Scientist: A lone histidine sits among the greasy and charged side chains of this site. The target is a type II toxin-antitoxin RelE/ParE family toxin from Flavobacteriaceae, and the binder is a nanobody.

Target sequence: MGFKVLMLREAVVELHVAECYFASKNLSREFLNDFARQLQFLKTTPYSFQVRYRGIRTLNFEQFNYSIHYKVDEEEVVIYRILNQRQNF

Starting nanobody: QVKLQQSGGGLVQPGGSLRLSCAASESISNFKRIGWYRQAPGNQRELVATIYLGDVLYYADSVKGRFTISRDNAKNTVYLQMNNLEPGDTAVYYCNLGRSLTTSSDGGYWGQGTQVTVSS

The two are predicted to dock like this:
Amino acid sequence: MGFKVLMLREAVVELHVAECYFASKNLSREFLNDFARQLQFLKTTPYSFQVRYRGIRTLNFEQFNYSIHYKVDEEEVVIYRILNQRQNF
Amino acid sequence: QVKLQQSGGGLVQPGGSLRLSCAASESISNFKRIGWYRQAPGNQRELVATIYLGDVLYYADSVKGRFTISRDNAKNTVYLQMNNLEPGDTAVYYCNLGRSLTTSSDGGYWGQGTQVTVSS
Repeated sequence: MGFKVLMLREAVVELHVAECYFASKNLSREFLNDFARQLQFLKTTPYSFQVRYRGIRTLNFEQFNYSIHYKVDEEEVVIYRILNQRQNF
Repeated sequence: QVKLQQSGGGLVQPGGSLRLSCAASESISNFKRIGWYRQAPGNQRELVATIYLGDVLYYADSVKGRFTISRDNAKNTVYLQMNNLEPGDTAVYYCNLGRSLTTSSDGGYWGQGTQVTVSS
């Protein structure tokens, strides 16, 4: 039995905006595939990632500079935000 | 063109349960958004529950804990299990399938609507 993953409306919008940005670069499929890989960790081992503030944990994308901000409550994972990490290039 | 056929509505007493179904004419596995909306008389249509990317869920606050969205890919069917129904749940319910995460100008396909009435 794994964890049920829910997403707040704000996070849905943020994911969509990022997807559209990467669509202009022909990378939207790769971006969503990276998100899907991170979802597997949330469904199976959501406690494996560091708590930052008020119980919010972060999980980084593998190939993109984005992070999933989430909490765990019983058998549910709630994604609050999906945010760009803001790195130096 | 995807056609959506809805069923399962009706009249129920407060506290009762209903299960809505939405059968698609083709595979639903490739839709990024699979969801249920409702519209009561005099109100704007509101989002009730959604499955995003086949796996991630959203529920409106007014229904969380009482409603469960699900799907059966083998039957190309989307379900909404509605428990502990209240008079405020009275509305026409619509299923929607979309190839984007949001309802854009090409916002996908809509079912014909199913009336749900919660009354004593």

Colleague: That is target H16, numbering sequentially along each chain rather than by an antibody scheme. The site spans helices and a strand running from K4 to M7. None of these binders has been made or tested; structures and outcomes alike are computed.

Scientist: With the starting design as the current lead, would L53V/Y58W in CDR2 be an upgrade?

Colleague: No, a predicted downgrade. Shortening residue 53 keeps target F35 but loses target L32. Tryptophan keeps the tyrosine's contact with target R9 and adds L8, yet binder D55 loses its salt bridge to target K43. Neither edit can be blamed alone.

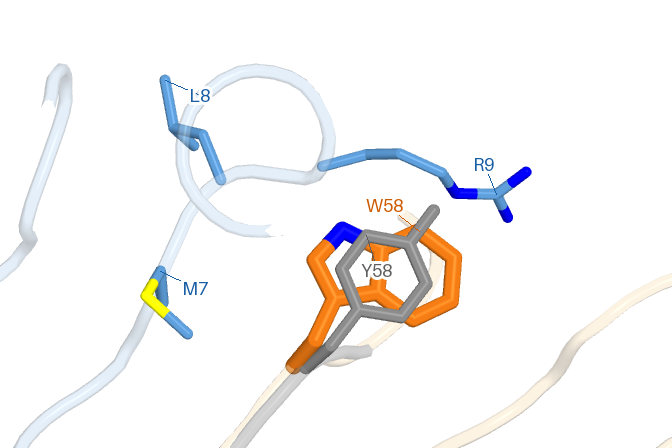
Y58W beside target M7, L8 and R9, with the old side chain gray, the new one orange and target residues blue. Here and below, any dashes link polar atoms that lie close in one sampled model; the discussion ignores those that don't recur across predictions.

Scientist: Is K32T/L53M, spanning CDR1 and CDR2, a stronger or weaker candidate?

Colleague: Neither; it is predicted to be about equivalent. Methionine covers target L32 and F35 as leucine does. Threonine gives up the lysine's salt bridge to target E19 and only grazes target L32, so that bridge may be dispensable.

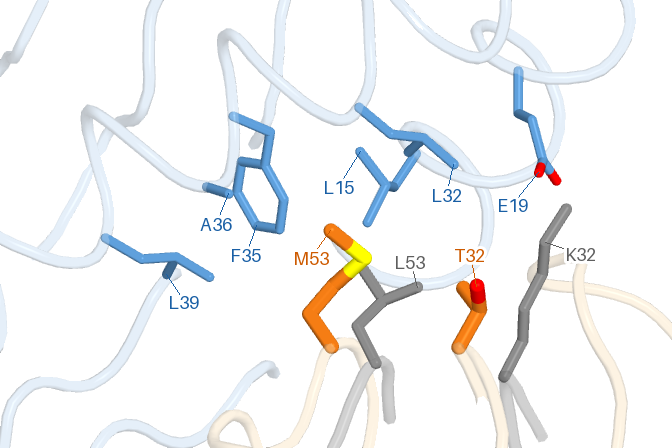
K32T/L53M with target E19, L32 and F35.

Scientist: How does K32N/Y58D bind compared with the current lead?

Colleague: Far more weakly, by prediction. The edits remove the lysine that pairs with target E19 and the ring that lies against target R9. An aspartate might seem a natural partner for arginine, but no reliable arrangement emerges to show new contacts.

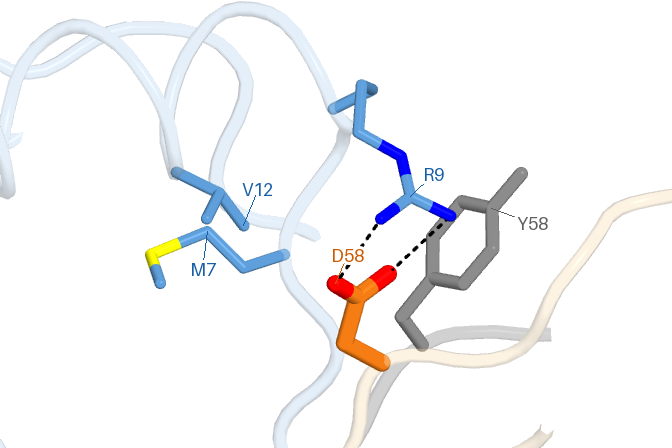
Y58D with target M7, R9 and V12.

Scientist: Should I expect Y52R/L57V in CDR2 to boost binding?

Colleague: No, expect a steep decline, with the binder's placement uncertain. In the current lead, Y52 rests against target M7 and V12, a greasy patch that probably suits arginine poorly. Binder L57 touches target K4, and its backbone hydrogen-bonds to V5 and M7 along the strand.

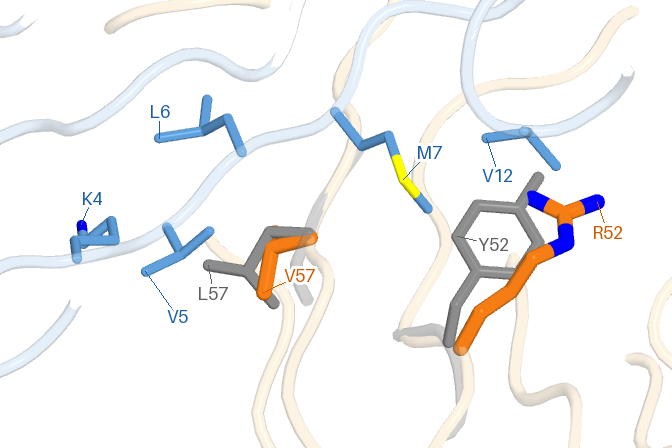
Y52R/L57V laid onto the earlier pose, with target K4, V5, M7 and V12.

Scientist: Would Y52F/Y59R be worth keeping?

Colleague: No, predicted binding falls sharply, and the complex is too uncertain to read. Residue 52 loses only a hydroxyl, while CDR2 residue 59 trades the ring lying on target L6 for a charge. Either could matter.

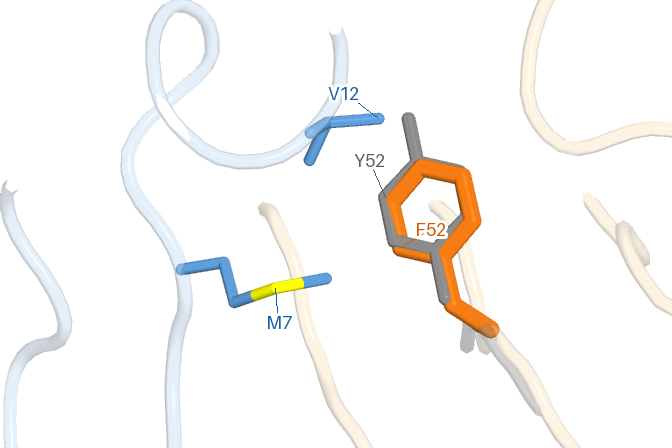
Y52F with target M7 and V12.

Scientist: Suppose we swap in L57I/Y58K. Is that an upgrade?

Colleague: No, a large predicted downgrade, without a dependable pose. Isoleucine changes the shape that meets target K4, and lysine replaces the ring beside target R9 with a like charge. Repulsion is plausible but unproven.

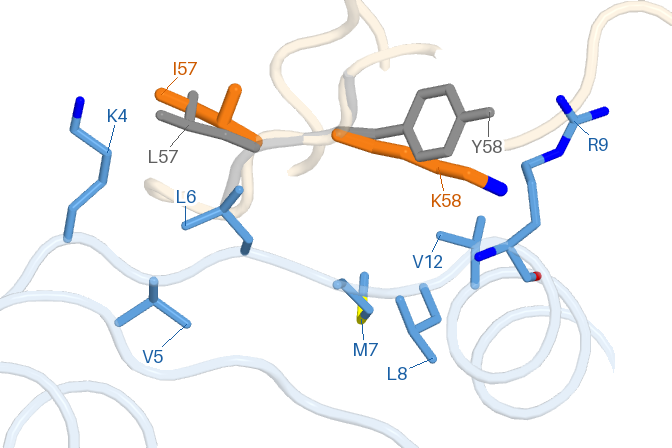
L57I/Y58K laid onto the earlier pose, with target K4 through R9 and V12.

Scientist: Is L57M/Y58V stronger or weaker?

Colleague: Weaker, the prediction suggests. Methionine preserves the backbone bonds to target V5 and M7 but loses K4, and valine touches M7 instead of R9. Backbone pairing alone seems insufficient to maintain the fit.

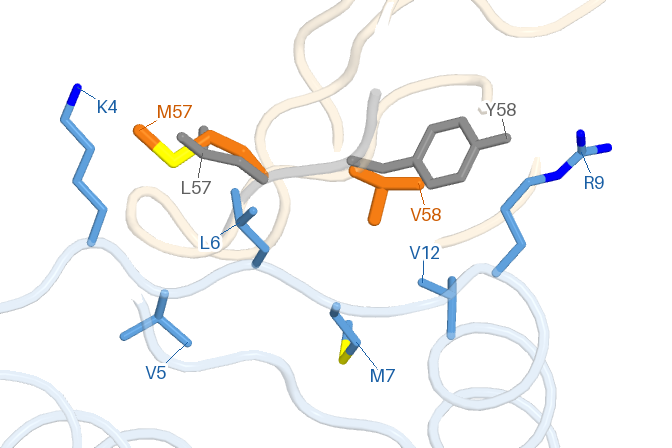
L57M/Y58V with target K4, V5, M7 and R9.

Scientist: How does L57K/T102D compare?

Colleague: Its modelled binding is much weaker, with no trustworthy placement. Lysine puts a positive charge where leucine meets target K4. In CDR3, aspartate replaces a threonine that touches and hydrogen-bonds to target H16. Their effects can't be separated.

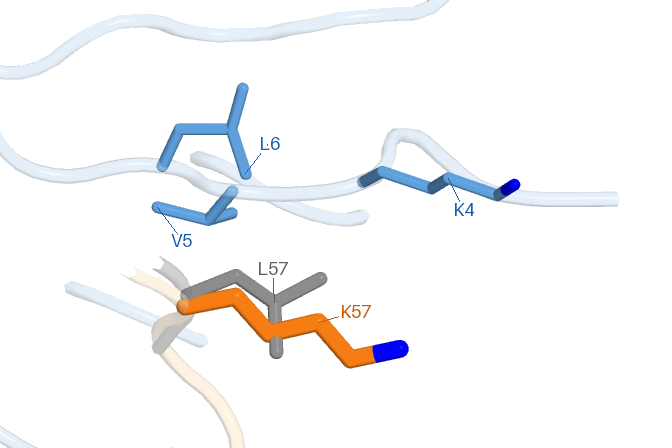
L57K with target K4, V5 and L6.

Scientist: Should I expect a boost from L57V alone?

Colleague: No, expect a decline. The backbone bonds to target V5 and M7 survive, but the K4 contact goes, so leucine's reach probably matters. The drop is milder than with Y52R/L57V, suggesting that arginine adds its own harm.

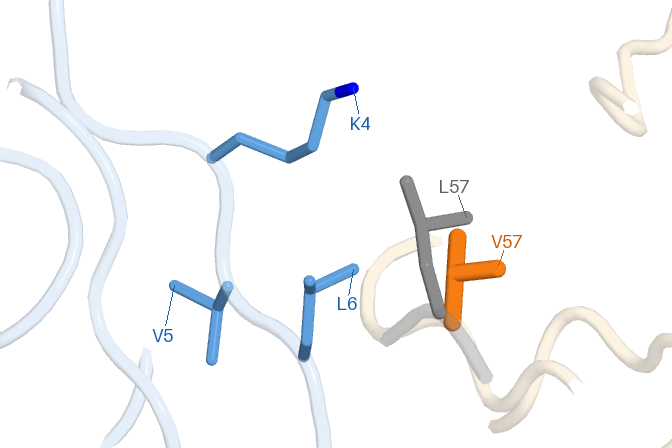
L57V with target K4, V5 and L6.

Scientist: Would K32Y/L101R be worth adopting?

Colleague: No, computed binding declines. Tyrosine keeps target L32, while the CDR3 arginine takes over the salt bridge to target E19, hydrogen-bonds to H16 and touches C20. But the pose shifts, leucine's contact with target L15 disappears, and binder T102 leaves H16. The new polar bonds apparently don't compensate.

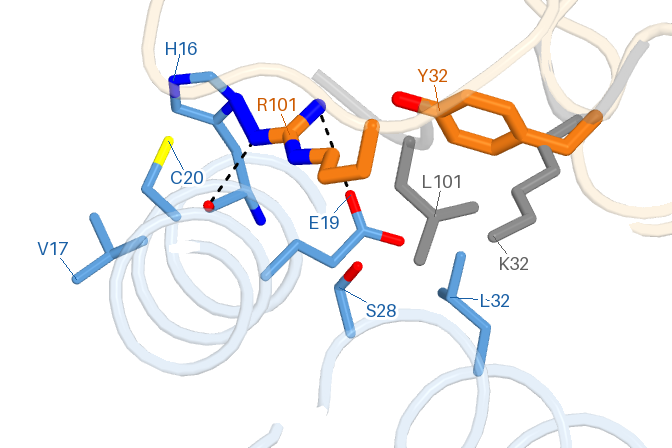
K32Y/L101R with the old binder laid onto the new pose, near target H16, E19, C20 and L32.

Scientist: Is L57R/L101F an upgrade?

Colleague: No, a major downgrade in the model, which finds no convincing pose. Arginine brings positive charge toward target K4, and phenylalanine adds bulk where leucine meets target L15 and H16. Either might disturb the fit.

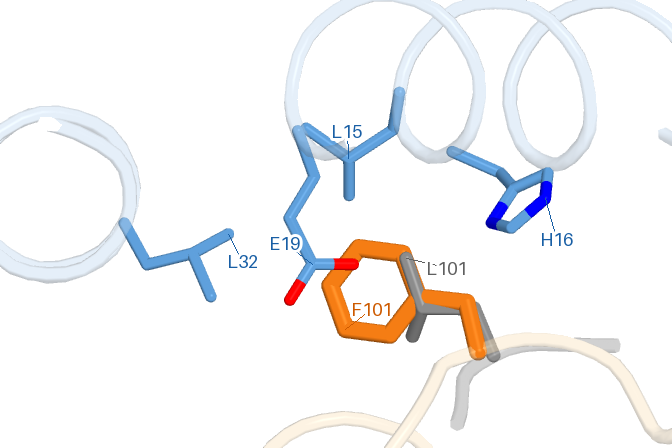
L101F with target L15, H16, E19 and L32.

Scientist: Does D55L/V56T in CDR2 make a stronger or weaker candidate?

Colleague: Much weaker, as predicted, and its position is unresolved. Leucine cannot replace the aspartate's salt bridge to target K43. Threonine puts a hydroxyl where valine nestles among target V5, L6, M7 and L39, probably an unwelcoming spot for it.

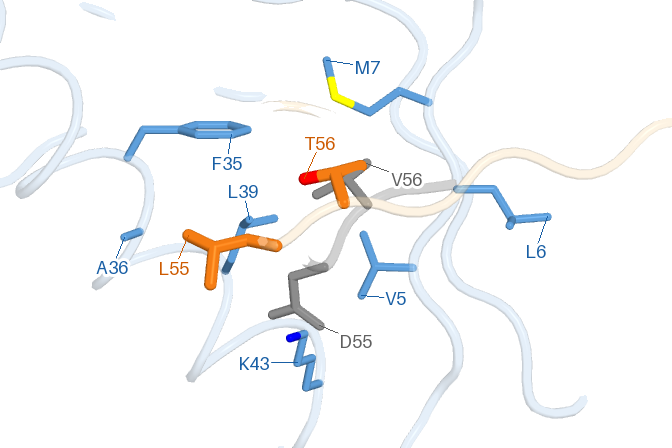
D55L/V56T with target V5, M7, L39 and K43.

Scientist: How does Y52F/L101S bind by comparison?

Colleague: Far more weakly, according to the prediction. Phenylalanine keeps target V12 but loses M7. Serine exchanges packing against target L15 and H16 for hydrogen bonds to E19, which loses its bridge to binder K32. Reduced greasy contact may explain the drop.

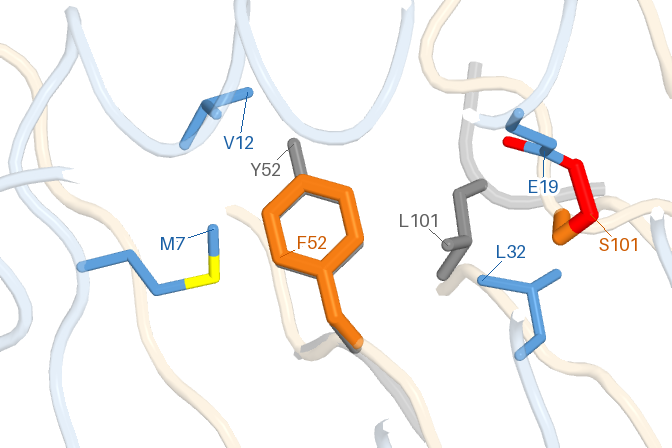
Y52F/L101S with the old binder laid onto the new pose, near target M7, V12 and E19.

Scientist: Should I expect K32N/I34M in CDR1 to boost binding?

Colleague: Yes, a boost is predicted, and this becomes the current lead. Asparagine drops the bridge to target E19 and only brushes target L32; residue 34 has no steady contact before or after. Binder Y52 now hydrogen-bonds to target H16, while T102 loses that bond, and binder Y58 reaches target V12. The benefit looks indirect, and neither edit earns sole credit. It does cast suspicion on the aspartate in K32N/Y58D.

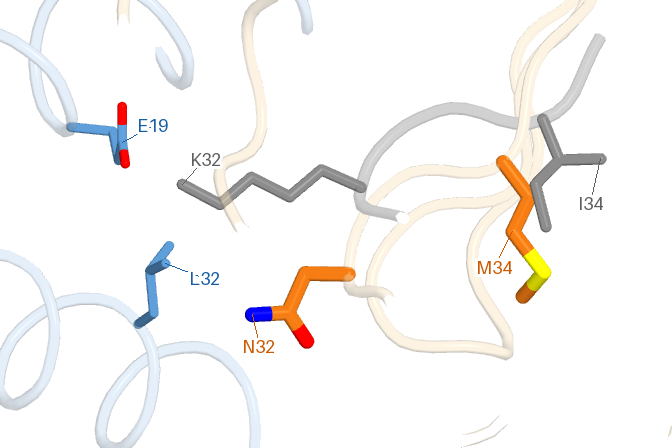
K32N/I34M with target E19 and L32.

Scientist: Would V56A be worth keeping?

Colleague: Not especially; predicted binding hardly changes, so the current lead stays. Alanine keeps target M7 and L39 and trades V5 for F35. Binder G54 gains a backbone bond to target K43, but binder Y52 loses its bond to H16, perhaps an even exchange.

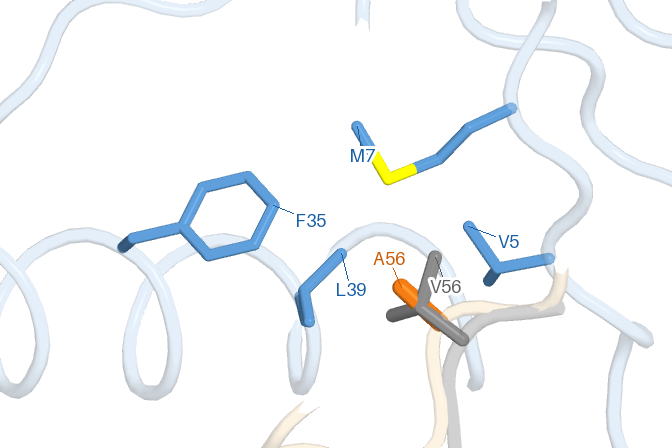
V56A with target V5, M7, F35 and L39.

Scientist: Would R33I/V56A be an upgrade?

Colleague: Yes, a predicted upgrade, and both edits join the current lead. Alanine again trades target V5 for F35. In CDR1, the arginine has no steady contact, and isoleucine only skims target H16, but binder Y52 gains target L15 and binder L53 moves from F35 to A36. Since V56A alone is neutral, R33I seems responsible, possibly in partnership with it.

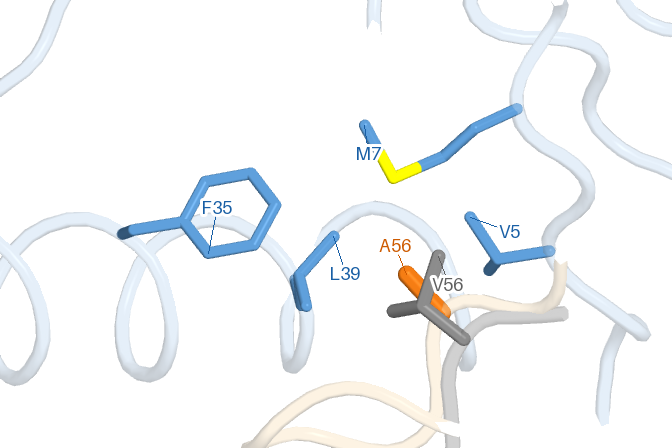
V56A with target V5, M7, F35 and L39.

Scientist: Is Y52F alone stronger or weaker?

Colleague: Far weaker in the prediction. The ring still meets target M7 and V12, but loses L15 and H16, including the hydrogen bond. This isolates the hydroxyl, which apparently secures the ring against the helix.

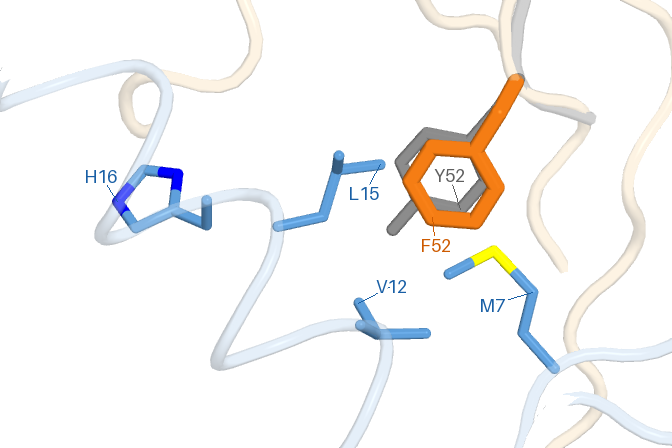
Y52F with target M7, V12, L15 and H16.

Scientist: How does I33L/L101P compare with the current lead?

Colleague: Its expected binding is far weaker. Residue 33 no longer skims target H16. Binder L101 touches target L15, H16, E19 and L32, with a backbone bond to H16; proline keeps only the H16 packing. Binder Y52 loses H16 too. Proline's rigid backbone is a plausible culprit, though it isn't isolated.

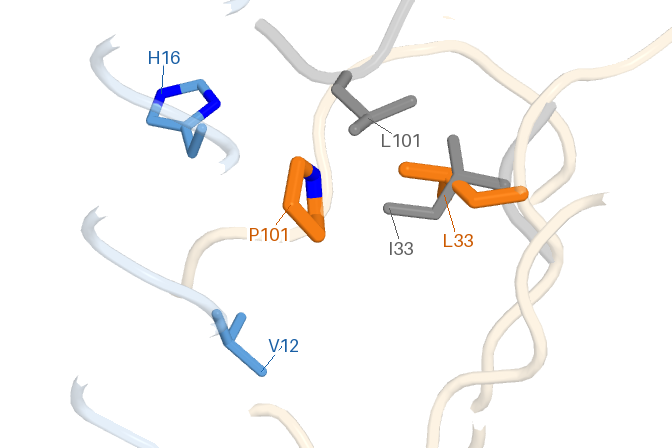
I33L/L101P with the old binder laid onto the new pose, near target V12 and H16.

Scientist: Should I expect a boost from L53V alone?

Colleague: Yes, the model favors it, and it becomes the current lead. Valine keeps target A36 and gives up target L32, so the contacts don't explain the gain. The earlier decline with L53V/Y58W may reflect the tryptophan or the different background.

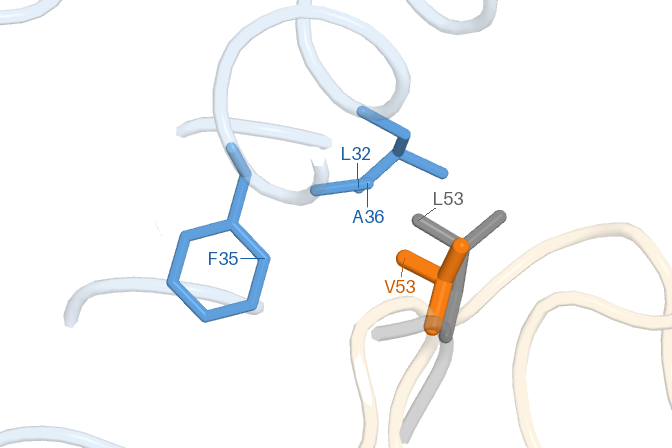
L53V with target L32, F35 and A36.

Scientist: Which design is best overall?

Colleague: That one, carrying K32N/R33I/I34M/L53V/V56A. It has a confidently modelled interface and is predicted to bind far better than the start.

Final nanobody: QVKLQQSGGGLVQPGGSLRLSCAASESISNFNIMGWYRQAPGNQRELVATIYVGDALYYADSVKGRFTISRDNAKNTVYLQMNNLEPGDTAVYYCNLGRSLTTSSDGGYWGQGTQVTVSS

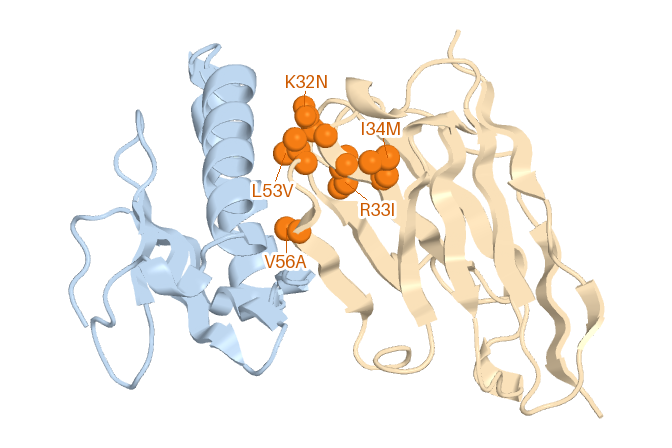
The final complex, with the target pale blue, the binder pale orange and side chains differing from the start as orange spheres.

Scientist: What does this target want from a binder?

Colleague: The predictions favor a CDR2 paired backbone to backbone with target V5 and M7, with leucine at binder 57 reaching target K4 and L6. They favor tyrosine at 52, covering target M7, V12 and L15 and bonding to H16, and leucine at 101 against the same helix. Small nonpolar residues suit binder 53 and 56, facing target A36 and the M7, F35 and L39 patch. Binder D55 pairs with target K43, Y58 covers R9 and V12, and Y59 covers L6, although those roles are probed only in paired edits.

In CDR1, they favor asparagine, isoleucine and methionine at 32 to 34, with no need for a salt bridge to target E19. They argue against removing the hydroxyl at 52 or shortening 57 and, less certainly, against charges at 57 to 59 or replacing the leucine at 101.